The target was the OmpR/PhoB-type domain-containing protein from Streptomyces, which may be shown here as a single domain of a longer chain.

Target sequence: MLVARLRALARRAAAVAPPVLAGSDLSLDVAGRVCRRAGARVELTPREFAVLELLARRAGQAVSKTDLLYHAWPDEAVDPNLVEAHVSALRKKVDAAFHRKSLQTVRGIGYRLVDDRERD

Starting nanobody, numbered sequentially like the target: QVQLVESGGGLVQPGGSLRLSCAASGSISSLDIVGWYRQAPGEQRESVASMPSPNIMDYADSVKGRFTISRDNAKNTVALQMNSLKPEDTAVYYCHAVIQQGDRWVNYWGQGTQVTVSS

Every structure and every binding outcome described below was computed, and none was measured at the bench.

## Variant 1: W105Y

The first substitution exchanged one aromatic residue for another in CDR3 of the binder. In the starting design, W105 packed against K92 and A96 on a helix of the target. In silico, W105Y should raise affinity for the target, and the substitution was carried into the template. Y105 kept both of its predecessor's contacts, while a salt bridge elsewhere, between the binder's K64 and the target's E76, disappeared from the model. The contacts do not show a clear source for the gain; a smaller ring may simply suit this shallow lysine and alanine surface better.

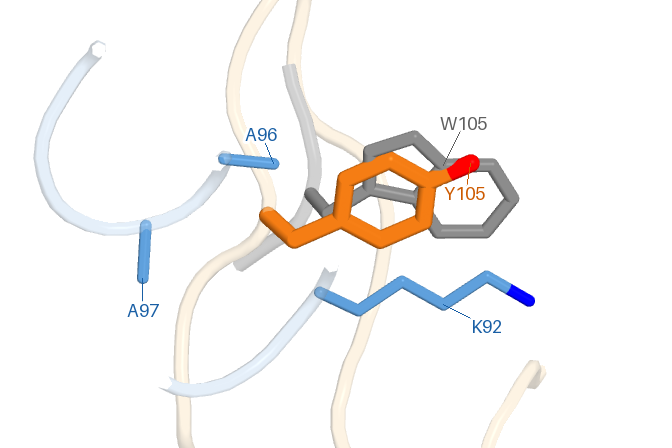
Close-up of W105Y, with the old side chain in gray, the new one in orange and the target's K92, A96 and A97 in blue. Here and below, any dashes link polar atoms that lie close in one sampled model; some don't hold up in repeat predictions, and the text doesn't count them.

## Variant 2: I56W

The next substitution enlarged a hydrophobic side chain in CDR2. I56 of the template rested against the target's L82, a helical leucine. I'd call I56W a loser for binding the target, on the model's evidence, and the template kept its isoleucine. W56 still packed on L82, so the listed contact does not explain the decline. The bulk of the indole may be more than this site accommodates comfortably, though that is an inference from size alone.

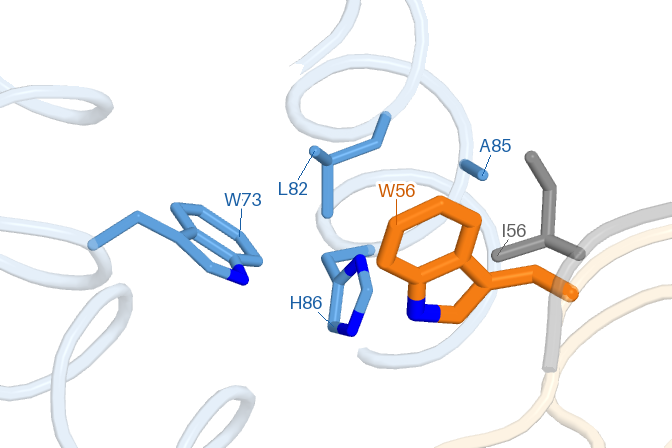
Close-up of I56W, with the target's W73, L82, A85 and H86 drawn.

## Variant 3: D58R

This substitution reversed a charge in CDR2. D58 of the template packed on the target's R47 and hydrogen-bonded to its H86. Following D58R, predicted binding to the target was sharply reduced, and D58 was retained. The modelling found no dependable placement for the variant, so no new contacts can be described. A likely reason is electrostatic: an arginine here would bring a second positive charge towards R47, where the aspartate had offered a negative one.

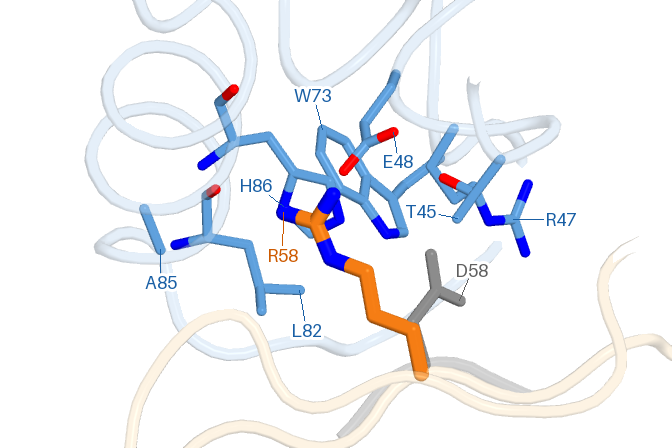
Close-up of D58R, laid onto the earlier design's pose, with the target's T45, R47, E48, W73, L82, A85 and H86 drawn.

## Variant 4: Y105L

Position 105 was revisited, this time with an aliphatic residue. Y105 of the template packed on the target's K92 and A96. For the Y105L variant, binding to the target probably deteriorates, and by a wide margin, so the tyrosine stayed. No trustworthy pose emerged for L105. Leucine is hydrophobic but has no aromatic ring, which suggests that greasiness alone does not meet the need beside K92.

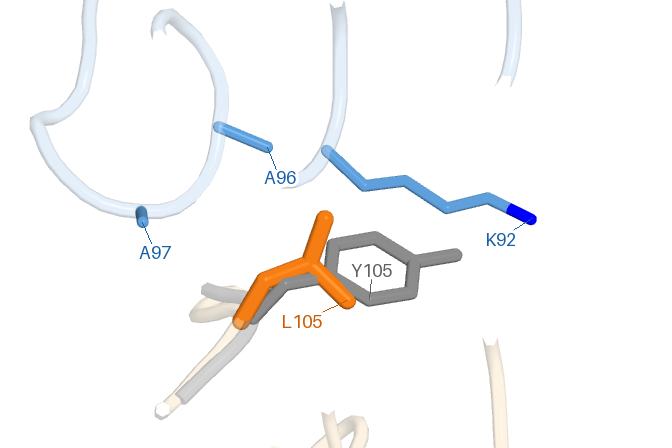
Close-up of Y105L, laid onto the earlier design's pose, with the target's K92, A96 and A97 drawn.

## Variant 5: L31N

Here a hydrophobic residue in CDR1 was replaced by a polar, uncharged one. L31 had no lasting contact with the target in the template, although its neighbour D32 packed on K92 and formed a salt bridge with it. The short version for L31N: likely much better binding. The variant became the new template. The backbone of N31 now hydrogen-bonded to K92, and the salt bridge between the binder's K64 and the target's E76 returned, whereas both D32 contacts with K92 were lost. Because the new hydrogen bond comes from the backbone, the side chain's part is indirect; asparagine may be better suited than leucine to a polar setting beside a lysine.

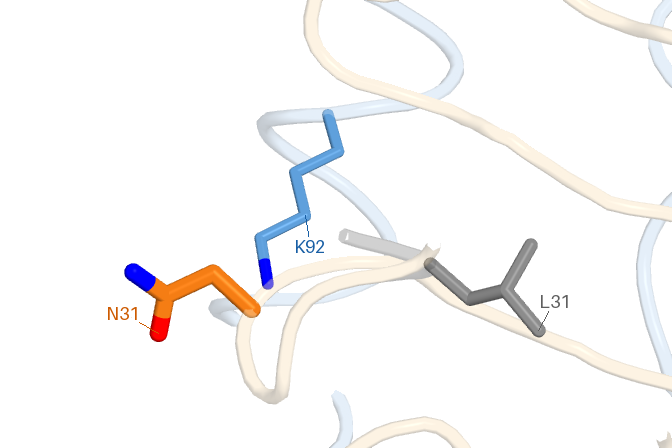
Close-up of L31N, with the old binder laid onto the new pose and the target's K92 drawn.

## Variant 6: I33A

Two residues further along CDR1, isoleucine was cut back to alanine. I33 packed on the target's A89, K92 and K93, spanning a helical alanine and two lysines. In silico, I33A should lower affinity for the target by a large amount, and the template was left as it was. The model gave no reliable position for A33. The most economical explanation is lost hydrophobic bulk, since alanine has much less side chain with which to cover these three residues.

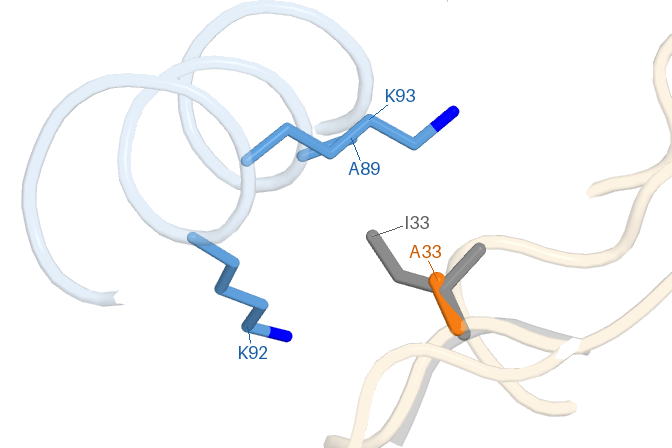
Close-up of I33A, laid onto the earlier design's pose, with the target's A89, K92 and K93 drawn.

## Variant 7: N31I

This substitution returned a branched hydrophobic residue to position 31. In the template, the backbone of N31 hydrogen-bonded to the target's K92. I'd call N31I a heavy loser for binding the target, as far as prediction goes, and N31 was kept. I31 made no lasting contact, while D32 regained both its packing and its salt bridge with K92. That recovery evidently did not compensate in the model. A hydrophobic side chain is probably poorly suited to this polar position.

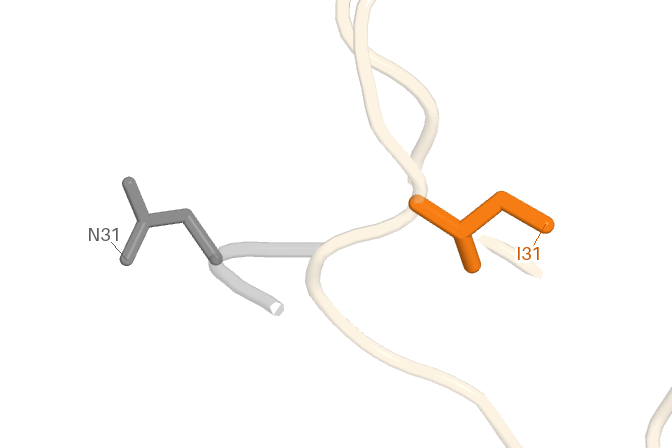
Close-up of N31I, with the old binder laid onto the new pose and no target residue close enough to be drawn.

## Variant 8: Y105E

An acidic residue was placed at position 105 in CDR3. By this stage, Y105 of the template was packing on the target's K92 alone. Following Y105E, predicted binding to the target was greatly reduced, and the substitution was not carried forward. E105 could not be placed with confidence. Opposite charges might have been expected to attract glutamate to K92, but any such benefit apparently did not replace what the aromatic ring supplied.

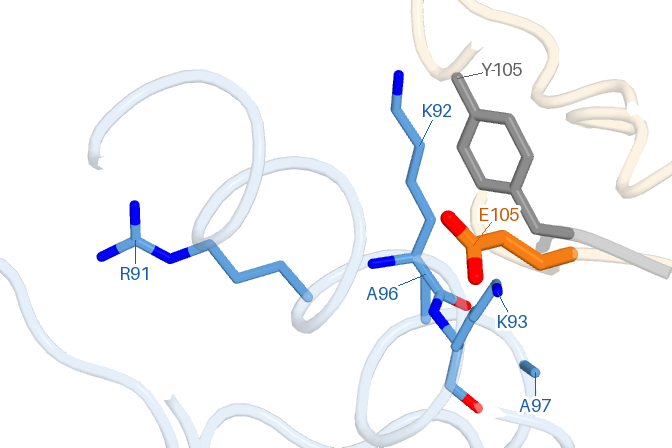
Close-up of Y105E, laid onto the earlier design's pose, with the target's R91, K92, K93, A96 and A97 drawn.

## Variant 9: N31D

Asparagine and aspartate are nearly the same size, so this substitution chiefly added a negative charge to CDR1. N31 of the template held its backbone hydrogen bond to the target's K92. For the N31D variant, binding to the target probably deteriorates severely, and the template remained unchanged. The model offered no credible pose and therefore no contacts to compare. Proximity to a lysine would seem to favour an acid, so the result is not readily explained; repulsion from the adjacent D32 is one possibility.

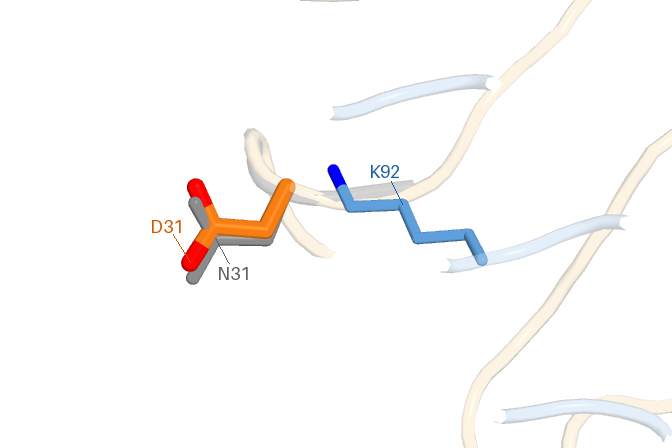
Close-up of N31D, laid onto the earlier design's pose, with the target's K92 drawn.

## Variant 10: I33V with V98L

Two hydrophobic residues were changed together, I33V in CDR1 and V98L in CDR3. In the template, I33 packed on the target's A89, K92 and K93, and V98 packed on K93. The short version for I33V with V98L: likely worse binding. Neither substitution was adopted. V33 retained only A89, while L98 touched both K92 and K93. The shorter valine may have surrendered cover over the lysines that the longer leucine did not fully restore, but the pair cannot be separated on this evidence.

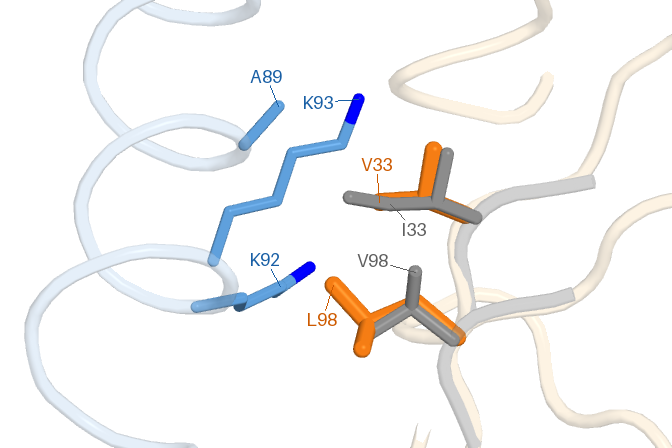
Close-up of I33V with V98L, with the target's A89, K92 and K93 drawn.

## Variant 11: D58P

Position 58 in CDR2 was next given a proline. D58 of the template hydrogen-bonded to the target's T45 and H86 and packed on T45, R47 and H86. In silico, D58P should markedly lower affinity for the target, and the aspartate was retained. No firm pose was obtained for P58. Proline carries neither the negative charge nor the hydrogen-bonding side chain of aspartate, which probably left this polar, partly basic site unsatisfied.

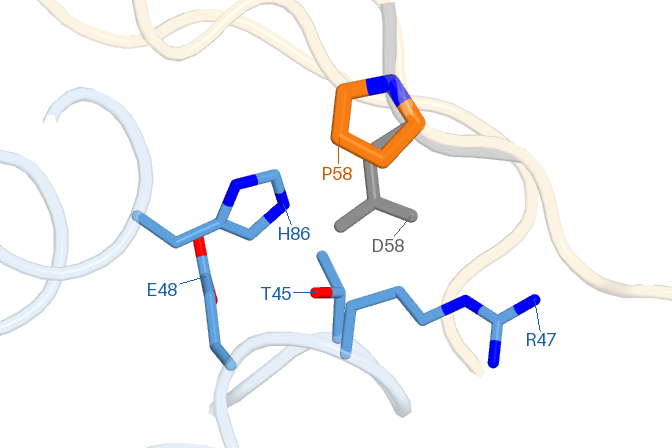
Close-up of D58P, laid onto the earlier design's pose, with the target's T45, R47, E48 and H86 drawn.

## Variant 12: I99V with R104G

Two CDR3 substitutions were made at once. I99 had no lasting contact with the target, whereas the side chain of R104 hydrogen-bonded to the backbone of A97. I'd call I99V with R104G a winner for binding the target, by prediction, and both substitutions entered the template. V99 remained without a steady contact, G104 only grazed A96 and H99, and the neighbouring Y105 now packed on A97 as well. Removing the long arginine side chain may have let the tyrosine settle more fully, although the two substitutions were never tested apart.

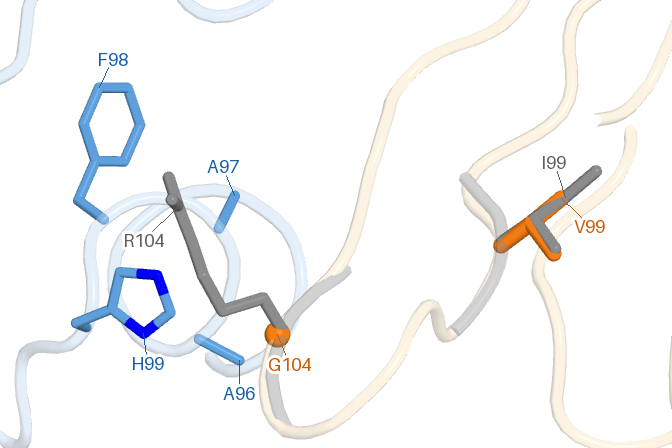
Close-up of R104G with I99V, with the target's A96, A97, F98 and H99 drawn.

## Variant 13: Y105F

This substitution removed only the hydroxyl group from Y105, which packed on the target's K92, A96 and A97. Following Y105F, predicted binding to the target was essentially unaltered, and the template kept its tyrosine. F105 packed on the same three residues, and N31 gained a hydrogen bond to K92. The aromatic ring, rather than the hydroxyl, therefore seems to do most of the work at this position.

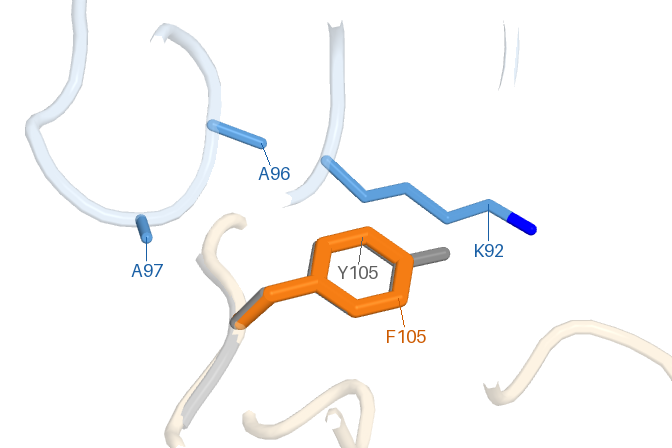
Close-up of Y105F, with the target's K92, A96 and A97 drawn.

## Variant 14: Q100K with N107H

Two further CDR3 residues were changed together, Q100K and N107H. Neither Q100 nor N107 had a lasting contact with the target in the template. For the Q100K with N107H variant, binding to the target probably persists unchanged, and the template stood. K100 still made no steady contact, but the side chain of H107 hydrogen-bonded to the backbone of K93 and packed on that residue. The binder's Y37 also gained a hydrogen bond to K93, and its R45 packed on E43. Why these additions brought no predicted gain is not apparent from the contacts.

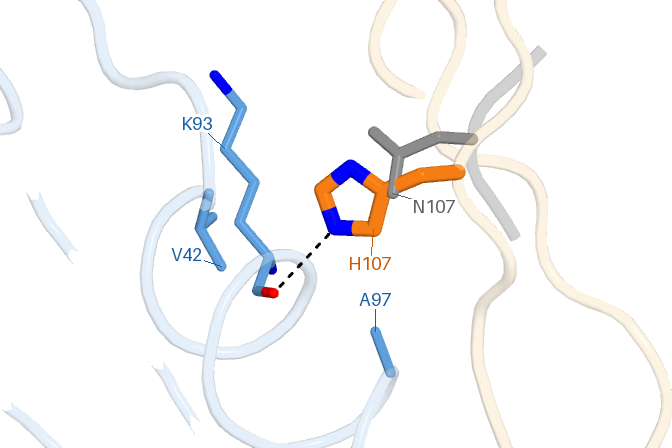
Close-up of N107H from the paired variant, with the target's V42, K93 and A97 drawn.

## Variant 15: I33F

Position 33 in CDR1 now received a larger, aromatic residue. I33 packed on the target's A89, K92 and K93. The short version for I33F: likely much worse binding. Isoleucine was kept. F33 had no confidently modelled position. Phenylalanine is hydrophobic, so the difficulty probably lies in its size or flat shape rather than its polarity.

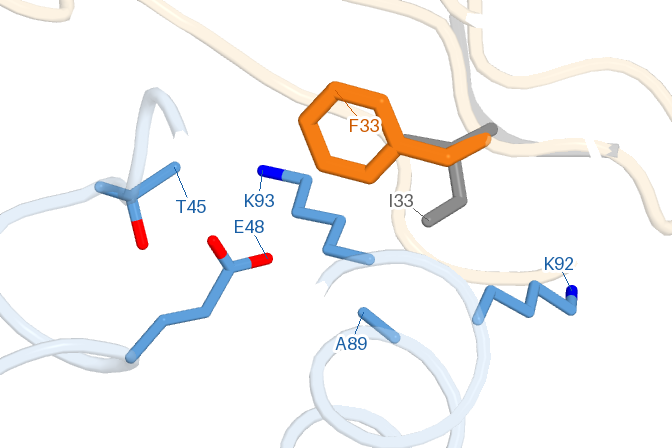
Close-up of I33F, with the target's T45, E48, A89, K92 and K93 drawn.

## Variant 16: M57L with N107H

N107H was tried again, now alongside M57L in CDR2. Neither M57 nor N107 touched the target steadily in the template. In silico, M57L with N107H should not alter affinity for the target, and neither substitution was carried forward. L57 stayed clear of the target, while H107 again hydrogen-bonded through its side chain to the backbone of K93 and packed there; Y37 gained a hydrogen bond to K93 too. Extra contacts at K93 once more came without a predicted benefit.

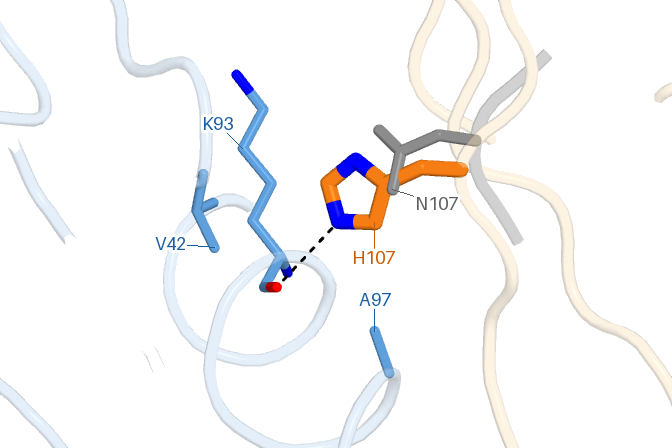
Close-up of N107H from the paired variant, with the target's V42, K93 and A97 drawn.

## Variant 17: Y105S

This substitution left a small polar residue in place of Y105, whose ring packed on the target's K92, A96 and A97. I'd call Y105S a decisive loser for binding the target, in the model's terms, and the tyrosine remained. S105 could not be positioned reliably. Serine keeps a hydroxyl but has no ring, so the lost aromatic surface is the likeliest cause.

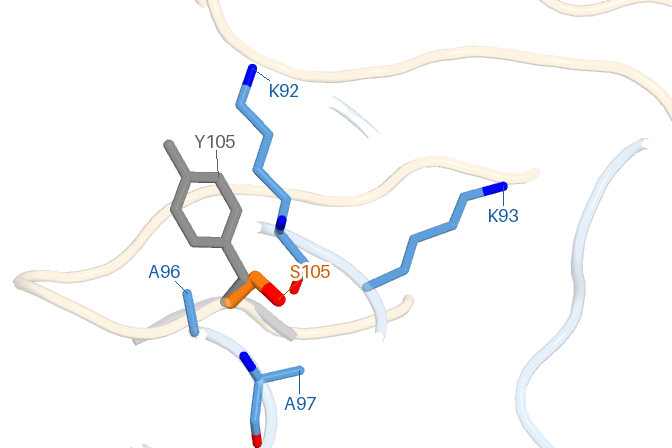
Close-up of Y105S, laid onto the earlier design's pose, with the target's K92, K93, A96 and A97 drawn.

## Variant 18: I33P

Proline was then placed at position 33 in CDR1, where I33 packed on the target's A89, K92 and K93. Following I33P, predicted binding to the target was severely reduced, and the template did not change. P33 still packed on A89 and K92 but no longer on K93. In CDR2, P52 gained packing on A85 and H86 and D58 gained a salt bridge with R47, while D58 lost its hydrogen bond and packing with T45. The new contacts did not offset the change; proline's rigid ring is probably a poor substitute for isoleucine's side chain here.

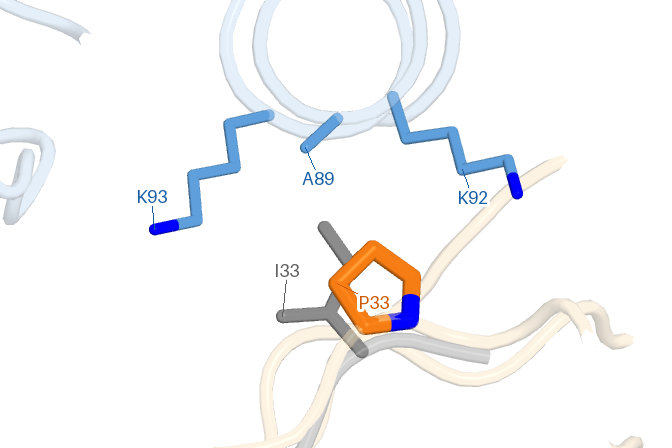
Close-up of I33P, with the target's A89, K92 and K93 drawn.

## Variant 19: N55D

The last substitution added a negative charge in CDR2, at a residue with no lasting contact with the target. For the N55D variant, binding to the target probably persists unchanged, and N55 was retained. D55 also made no steady contact, which fits a position too remote from the target for its charge to matter much.

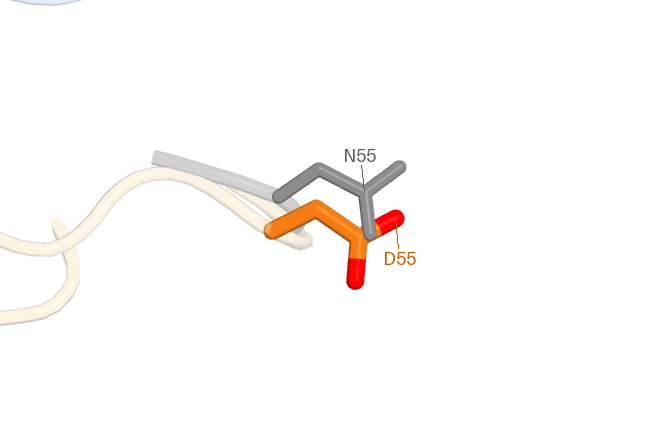
Close-up of N55D, with no target residue close enough to be drawn.

## The final design and what the target favors

The best design was therefore the template established by I99V with R104G, which also carried W105Y and L31N. It was predicted to bind far better than the starting nanobody.

Final design: QVQLVESGGGLVQPGGSLRLSCAASGSISSNDIVGWYRQAPGEQRESVASMPSPNIMDYADSVKGRFTISRDNAKNTVALQMNSLKPEDTAVYYCHAVVQQGDGYVNYWGQGTQVTVSS

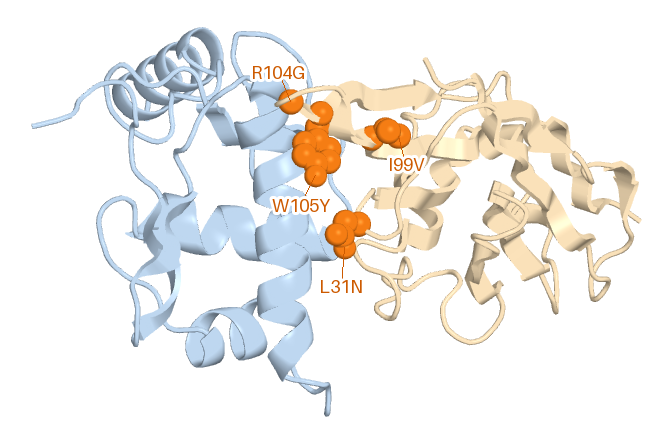
The whole final complex, with the target in pale blue, the binder in pale orange and the side chains that differ from the start as orange spheres.

The predictions favor a binder that covers the helical surface around A89, K92, K93, A96 and A97 with a few well-fitted side chains. Position 105 needs an aromatic ring: tyrosine and phenylalanine were predicted to be equivalent and tyrosine to surpass tryptophan, while leucine, glutamate and serine each brought a large predicted loss. Position 33 favors isoleucine, with alanine, phenylalanine and proline all much worse. Valine there was tested only together with V98L, so its own effect remains uncertain.

Position 31 favors asparagine, polar but uncharged, over leucine, isoleucine and aspartate. Position 58 favors aspartate, which can meet T45, R47 and H86; arginine and proline were both strongly disfavored. At position 56, isoleucine against L82 and A85 was preferred to tryptophan. Glycine at 104 appears favorable, but only in company with I99V.

Matching charge to charge is not sufficient by itself. An acid suited position 58 near R47, yet acids at 31 and 105 were strongly disfavored despite the nearby K92. Nor did added contacts guarantee a gain, as N107H showed in both of its pairings. Framework residues such as Y37, S47, D61 and K64 also meet the target in the model, but none was varied, so their importance remains open. The predictions favor preserving the residues at 31, 33, 58 and 105, and avoiding excess bulk at 33 and 56.